# A minibinder against a DNA repair methyltransferase

The starting design was an 87-residue helical minibinder with an acidic N-terminal loop, set against an alphaproteobacterial methylated-DNA--[protein]-cysteine S-methyltransferase.

Target: MIAVSSRSHLHLLEFIDRKGLPSELKRLQITLKERIGIGRLPPSEQAAEELSHYFAARSSLFQTPLALSGSPFTQQVWHALRQIPAGETRSYSEVAREIGRPQATRAVARANGANQIALMIPCHRVIGADGSLTGYGGGLWRKQRLIEIERKLKERHQDQANGISA

Starting design: GSSDDDDDDPDYYNLNTPKGVEDFMEELEEYLGDDPELVKQLREAYEEFKKAAEAKGGAAAYNYDSRDFQIFLQKVQYLLLKKLARQ

Predicted complex (target, then binder):
């Protein structure tokens, strides 16, 4: 994954195989020019540590400050996505209803696909109403692996609640 | 079916296929295109992967669990970061 941050906020976190990633890197460089760093600024280091715990199925907690650039509607969608717990999923229509826009399912899908900060804005937790893994959010194989990691996290939390974990 | 839909992902290349990797390479070469040394390094990294893939099972090496494929992707990441840092 590639992370781009300012001194205070993470601006991009993305898988290397994302279409148009080079163009997005160029756009961020032009926009942020003297204020971005890759892998050495505090938000990128914090993100790397949080991702390490996530992929080890130890935690889904992300506290790295994010710089979100999108319309007010798009940011409202992204905020709602961040409320979906690891191990749970929602449909696009459920997200639309949660933000008070039940007729906006297609616009929610577009906002979900416009996500610039993978995992921390969990667009992979939004699926088809029939449970199908739709083509948004990182390819079907990756979506399956992320859901599996989050199921392990959910099982760990349930074990802790029931007094099973050590 | 659904397997055909995987090749048409609107947001990500299908790097589990040689075709998907070739399409990915085309975008990367366009991005690096004004830096001949980075283009050369990208092409060398891909040729090294292809040689290793042929030695070990061809198309089966095109997956994220393959060590040779992970090495290739790490080199790609390094080149992207190097390009960005040179601005």
């Amino acid at each position: 994954m590639i992370a781009v941050s300012s001194r205070s906020h993470l601006h991009l976190l993305e898988f290397i195989d994302r279409k148009g990633l080079p163009s997005e890197l160029k756009r961020l460089q032009i926009t942020l020019k003297e204020r971005i760093g890759i892998g050495r600024l505090p938000p990128s280091e914090q993100a790397a540590e949080e991702l390490s715990h996530y992929f080890a199925a130890r935690s889904s907690l992300f506290q790295t400050p994010l710089a979100l650039s999108g319309s007010p509607f798009t940011q409202q969608v992204w905020h709602a996505l961040r409320q979906i717990p690891a191990g749970e999923t929602r449909s696009y229509s459920e997200v639309a209803r949660e933000i008070g826009r039940p007729q906006a399912t297609r616009a929610v899908a577009r906002a979900n696909g416009a996500n610039q900060i993978a995992l921390m804005i969990p667009c992979h937790r939004v699926i088809g109403a029939d449970g199908s893994l739709t083509g948004y959010g990182g390819g079907l194989w990756r979506k399956q692996r992320l859901i599996e990691i989050e199921r392990k996290l959910k099982e760990r939390h349930q074990d802790q609640a029931n007094g099973i974990s050590a | 079916g659904s397997s055909d839909d995987d090749d048409d992902d609107p947001d990500y290349y299908n790097l589990n296929t040689p075709k998907g990797v070739e399409d990915f390479m085309e975008e990367l070469e366009e991005y690096l295109g004004d830096d001949p040394e980075l283009v050369k390094q990208l092409r060398e990294a891909y040729e090294e992967f292809k040689k290793a893939a042929e030695a070990k099972g061809g198309a089966a090496a095109y997956n994220y669990d393959s060590r040779d494929f992970q090495i290739f992707l790490q080199k790609v990441q390094y080149l992207l970061l190097k390009k960005l840092a040179r601005q």

All structures and binding outcomes described here came from calculation, not experiment.

The binder's N-terminal loop ran alongside target Asp17 to Lys19, pairing backbone with backbone. Helix 1 lay over target Ile16 and Pro22, and helix 3 reached target Ile2, Leu25 and Gln29. In another binder loop, Tyr64 met target Trp141 and Asp65 formed a salt bridge with target Arg145. Each step edited the binder and was compared with the baseline, the best design up to that point.

## Helix 1

Step 1, F24W with L28I, gave a better predicted binder. Trp24 kept the phenylalanine's contacts with target Ile16 and Asp17 and added a hydrogen bond to the Ile16 backbone, which an indole NH can donate and a phenyl ring cannot. Ile28 only grazed the target. The new bond was a plausible source of the gain, although the edits were not tested separately. Both were carried forward.

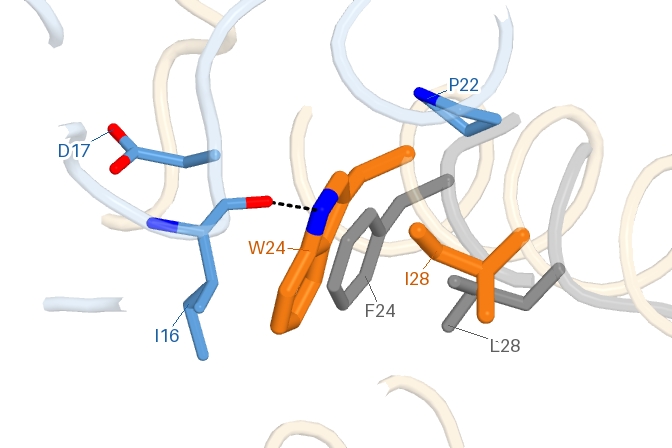
F24W and L28I beside target Ile16, Asp17 and Pro22, with old side chains gray, new ones orange and target residues blue. Dashes in these pictures mark polar contacts in a single prediction; only those that persist from model to model count as bonds in the text.

## The N-terminal loop and the helices beside it

Step 2 introduced D9E and D11S and scored above the baseline. Asp9 had bonded to target Lys19 through its backbone, whereas the longer Glu9 hydrogen-bonded to target Tyr92 and the Gly135 backbone. Ser11 gave up contact with target Arg18 but kept the backbone pairing with Lys19 and rested against that residue. Both edits were kept.

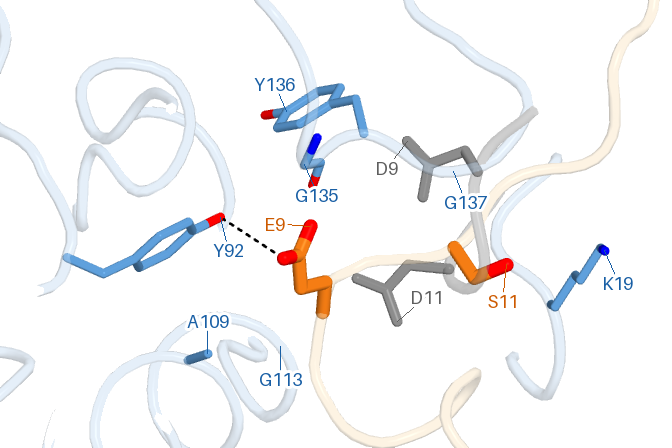
D9E and D11S near target Lys19, Tyr92 and Gly135, with the old binder overlaid on the new pose.

Step 3, S11T with E27R, was inferior by the score and was dropped. Thr11 held the backbone pairing with target Lys19 but no longer nestled against it. In helix 1, Arg27 still touched target Pro22 but lacked the glutamate's hydrogen bond to the Gly20 backbone. A carboxylate can accept a bond from a backbone NH, which arginine's side chain cannot.

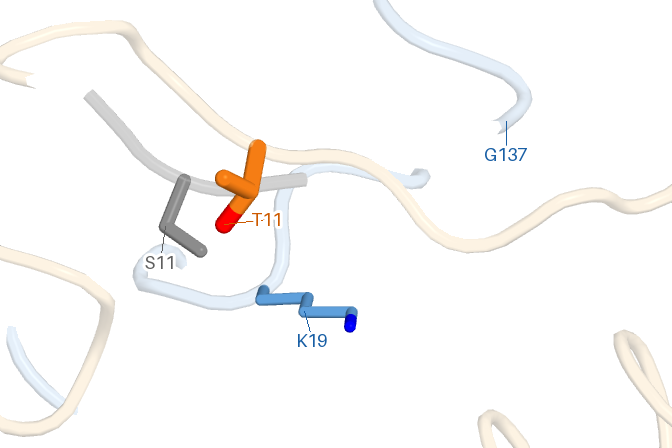
S11T beside target Lys19 and Gly137.

Step 4 made Y12W and L84T and scored far below the baseline. Tyr12 had lain among target Glu14, Phe15, Asp17 and Arg18, with a backbone bond to Gly137. The bulkier tryptophan lost that bond and lay against target Asp17, Gly138 and Gly139. In helix 3, the shorter Thr84 lost leucine's packing with target Leu25, Gln29 and Ile38. The binder shifted, perhaps because two distant supports had weakened together, and neither edit was kept.

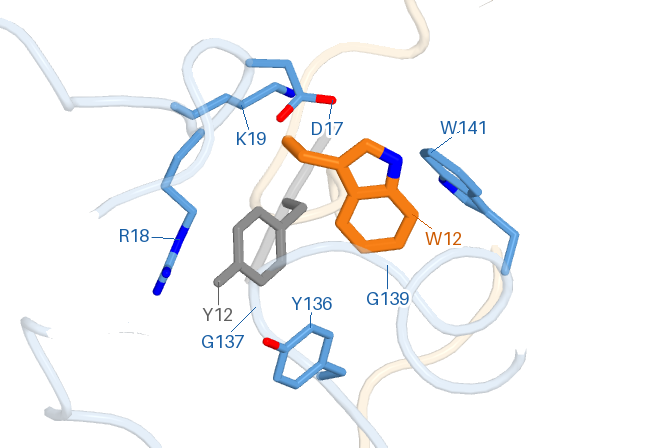
Y12W among target Asp17, Arg18, Gly137 and Gly139.

Step 5, E9G with F69M, was superior by the score. Gly9 surrendered the glutamate's hydrogen bonds, but binder Asp8 now bonded to the target Gly135 backbone and binder Pro10 settled against target Tyr136. Glycine's flexibility may have allowed this arrangement, which came with the loss of Tyr12's contacts to target Glu14. Position 69, in helix 3, had no persistent target contact before or after. Both edits entered the baseline.

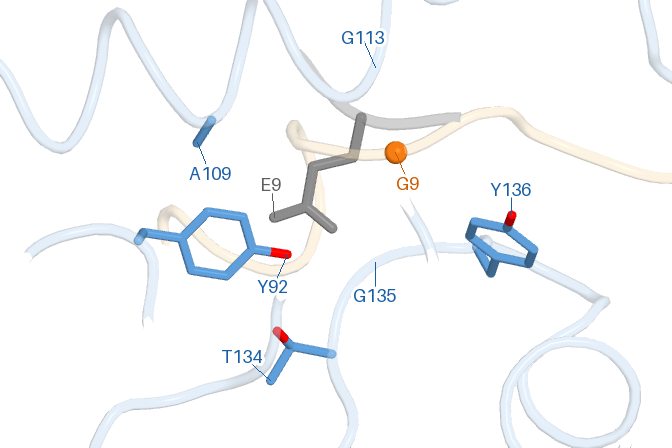
E9G near target Tyr92, Gly113, Gly135 and Tyr136.

## Helix 1 and the loop facing target Trp141

Step 6 paired E27L with Y64L and produced a much poorer predicted binder. Leu27 touched target Lys19 and Pro22, but its hydrocarbon side chain could not bond to Gly20. Leu64 still met target Trp141, as tyrosine had. The binder moved, and its Asp8 lost contact with target Tyr92 and Ala109. The baseline stood.

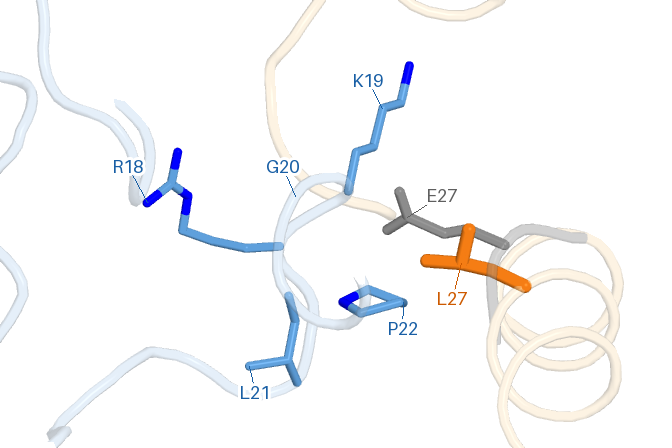
E27L beside target Lys19, Gly20 and Pro22.

## Along target Asp17 to Lys19

Step 7, Y13L with Q77M, scored below the baseline and was set aside. Leu13 preserved both the backbone pairing with target Asp17 and the contact with Lys19. In helix 3, Met77 exchanged glutamine's hydrogen bond to the target Met1 backbone for nonpolar contact with Met1 and Ile16. That exchange may have been unfavorable, though binder Asp8 also lost a bond to target Tyr92.

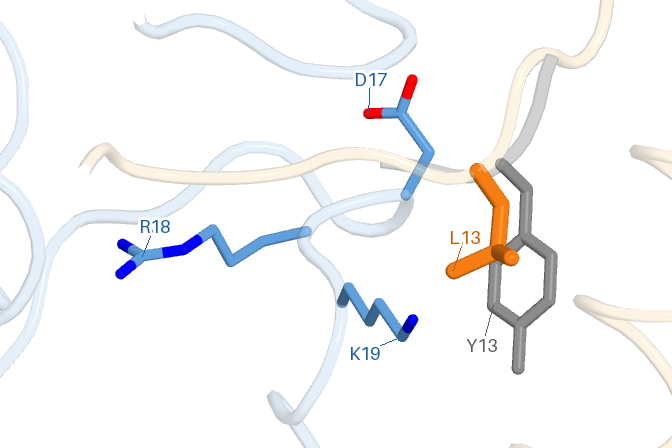
Y13L alongside target Asp17, Arg18 and Lys19.

Step 8 tried P10R and Y12T, giving a poorer predicted binder. Pro10 and Tyr12 had both touched target Arg18 and Tyr136 and made backbone bonds to Gly137. Arg10 formed a salt bridge with target Glu24 and bonded to the Lys19 backbone, but brought positive charge close to Arg18. The small Thr12 no longer reached target Phe15, Tyr136 or Arg142. Both Gly137 bonds disappeared, the binder changed position, and the edits were discarded.

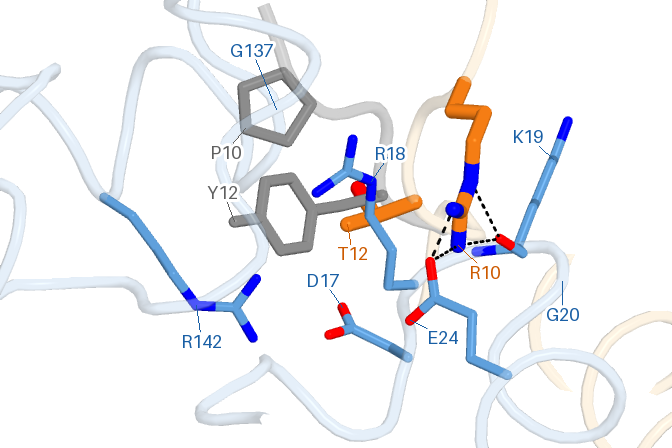
P10R and Y12T near target Arg18, Lys19, Glu24 and Gly137.

Step 9, P10L with Y12G, was inferior by the score. Leu10 left the proline's partners for target Gly113. Gly12 made a backbone bond to target Tyr136 but had no side chain to fill the tyrosine's place, and binder Ser11 lost its pairing with target Lys19. The rigid proline and the aromatic ring probably helped hold this loop in register, and both stayed in the baseline.

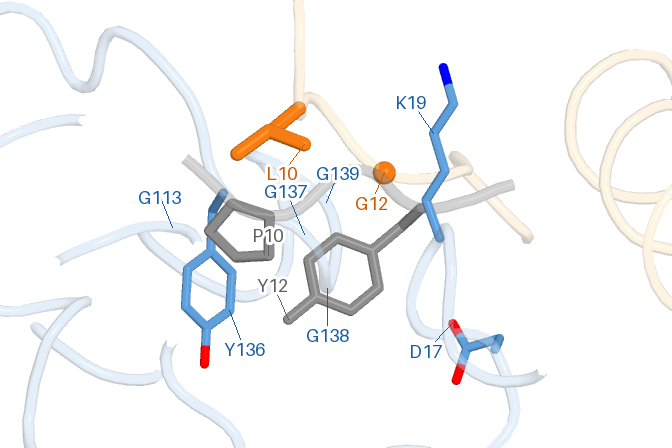
P10L and Y12G near target Lys19, Gly113, Tyr136 and Gly137.

Step 10 combined L15K and E27P and scored far below the baseline. Leu15 had rested against target Asp17, but Lys15 met Trp141 and formed no salt bridge with the aspartate. Pro27 lost the bond to target Gly20 and only brushed Pro22. Lacking a backbone NH, proline may also have disturbed helix 1. The binder was displaced, and neither edit was retained.

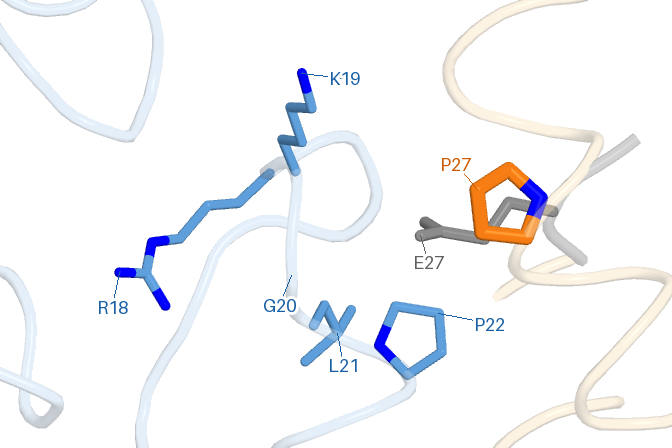
E27P beside target Gly20, Leu21 and Pro22.

## Around target Trp141 and Arg142

Step 11, Y64R with L73K, yielded a better predicted binder. Arg64 kept the contact with target Trp141, and Lys73, in helix 3, kept the one with target Ile16. Both side chains have aliphatic stems that can lie against nonpolar surfaces. Binder Gln77 also gained contact with Ile16. Yet the new positive charges sat near target Arg145 and Arg142, respectively, so the contacts did not readily explain the gain. Both edits were adopted.

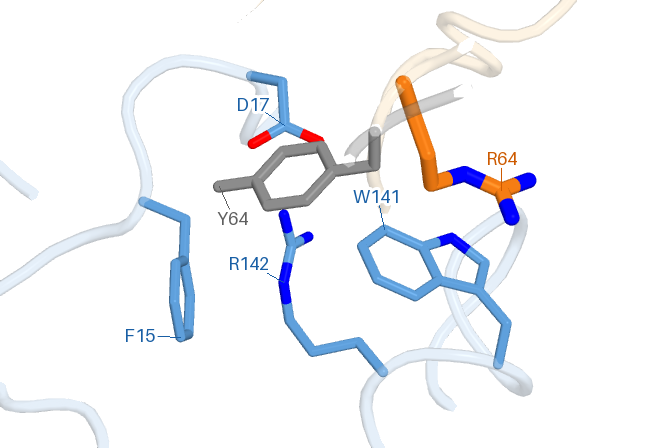
Y64R near target Asp17, Trp141 and Arg142.

## The N-terminal loop and the edge at target Gly20

Step 12 made Y12L and Y13D and was far inferior by the score. Leu12 retained only a glancing contact with target Asp17 from the tyrosine's broad network. Asp13 lost the backbone pairing with Asp17 and moved to target Trp141, perhaps repelled by the like charge. The binder slid and its Pro10 lost its contacts. A new salt bridge from binder Lys73 to target Asp17 evidently did not compensate, and the baseline was unchanged.

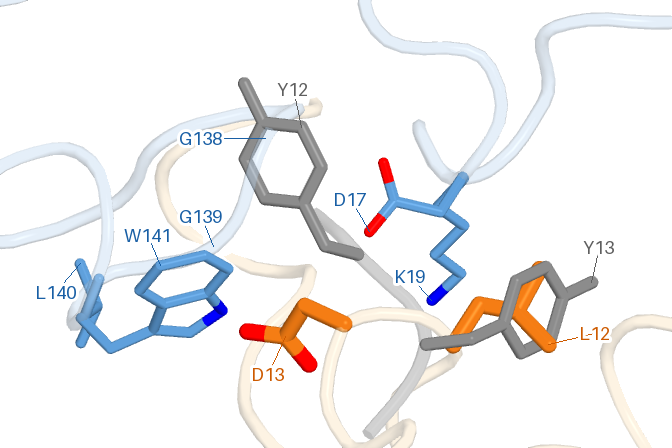
Y12L and Y13D near target Asp17, Lys19 and Trp141, with the old binder overlaid on the new pose.

Step 13, E27F with L81N, gave a much poorer predicted binder and was dropped. Phe27 touched target Pro22 without bonding to Gly20. In helix 3, the polar Asn81 made only faint contact with target Ile2, where leucine had fitted. Binder Pro10 and Tyr12 also lost their backbone bonds to target Gly137, so the disturbance extended beyond the edited sites.

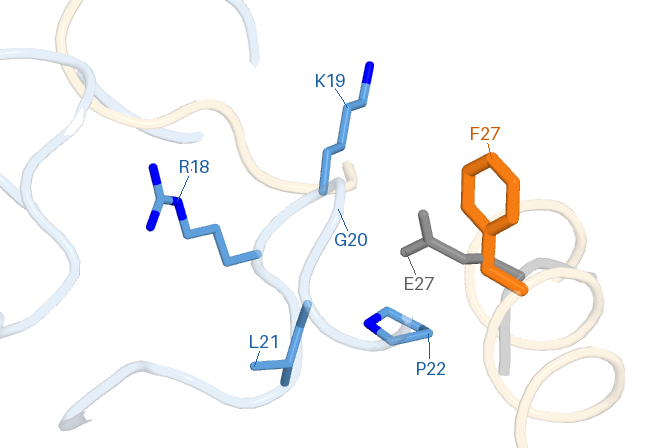
E27F beside target Gly20 and Pro22.

Step 14 introduced D8K and K73E and scored below the baseline. Asp8 had only skimmed the target in this baseline, while Lys8 touched target Tyr92 and Ala109 and made backbone hydrogen bonds to Tyr92 and Asn112. Glu73 removed the like-charge pairing with target Arg142 but nearly lost contact with Ile16. Covering Ile16 may have mattered more than matching charge. Neither edit was kept.

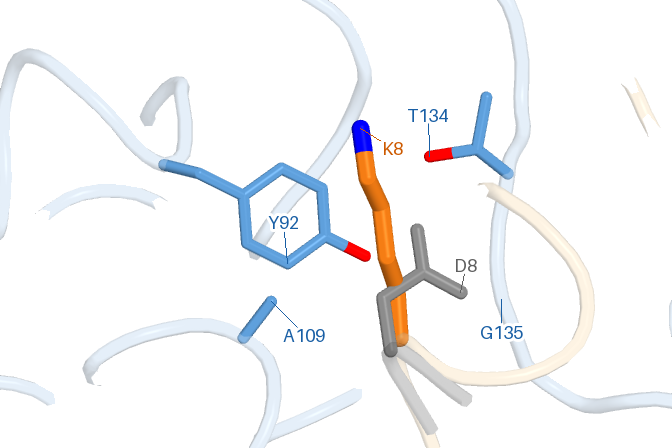
D8K near target Tyr92, Ala109 and Gly135.

Step 15, D6S with E27Y, was far inferior by the score and was discarded. Asp6 had been only a marginal neighbor of target Gly135 and Gly137, and Ser6 made no lasting contact. Tyr27 lay against target Gly20 and Pro22 and hydrogen-bonded to Ser23, but lacked the bond to the Gly20 backbone. Binder Tyr12 also lost its bond to target Gly137. Because position 6 made so little contact, the loss of Glu27 was the likelier cause.

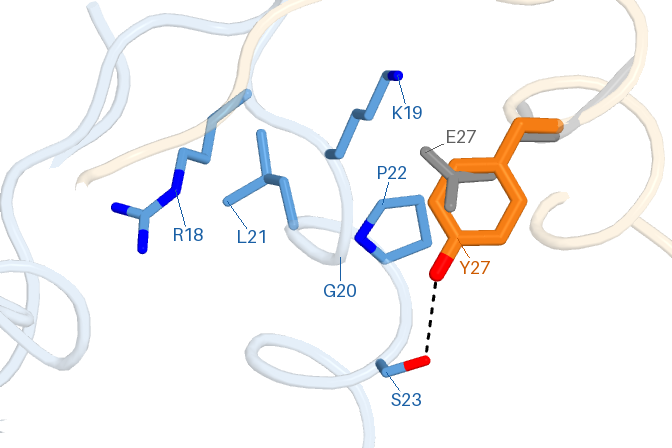
E27Y beside target Gly20, Pro22 and Ser23.

## The whole interface

The best design was the baseline set in step 11, which differed from the start by D9G, D11S, F24W, L28I, Y64R, F69M and L73K. It scored far above the starting design, and its interface was predicted with confidence.

Final design: GSSDDDDDGPSYYNLNTPKGVEDWMEEIEEYLGDDPELVKQLREAYEEFKKAAEAKGGAAAYNRDSRDMQIFKQKVQYLLLKKLARQ

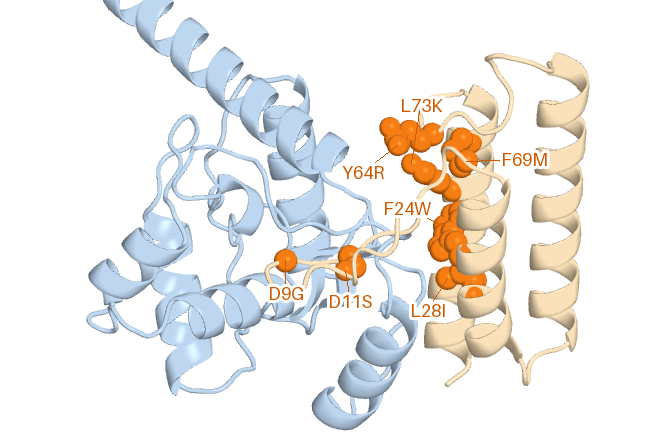
The final complex, with the target pale blue, the binder pale orange and side chains that differ from the start as orange spheres.

Since edits always came in pairs, the preferences at single positions remained inferences. The predictions favored a binder loop that paired its backbone with target Asp17, Lys19 and Gly137. This loop had a flexible Gly9, a rigid Pro10, a small Ser11 and tyrosines at 12 and 13. Every design that replaced Tyr12, whether with a larger or a smaller residue, scored lower.

In helix 1, the predictions favored Trp24, which both covered target Ile16 and bonded to its backbone, and Glu27, which bonded to the Gly20 backbone. All the basic, aliphatic, aromatic and proline replacements tried at 27 lost that bond and scored lower. In helix 3, the favored pattern was leucine at 81 and 84 against target Ile2 and Leu25, a hydrogen-bonding Gln77 at target Met1, and a long side chain such as Lys73 over target Ile16. Arg64 against target Trp141 and Asp65 paired with target Arg145 completed the site.

The predictions argued against polar substitutions at those leucines, proline within helix 1, and trading bonds to the target's backbone for extra nonpolar contact.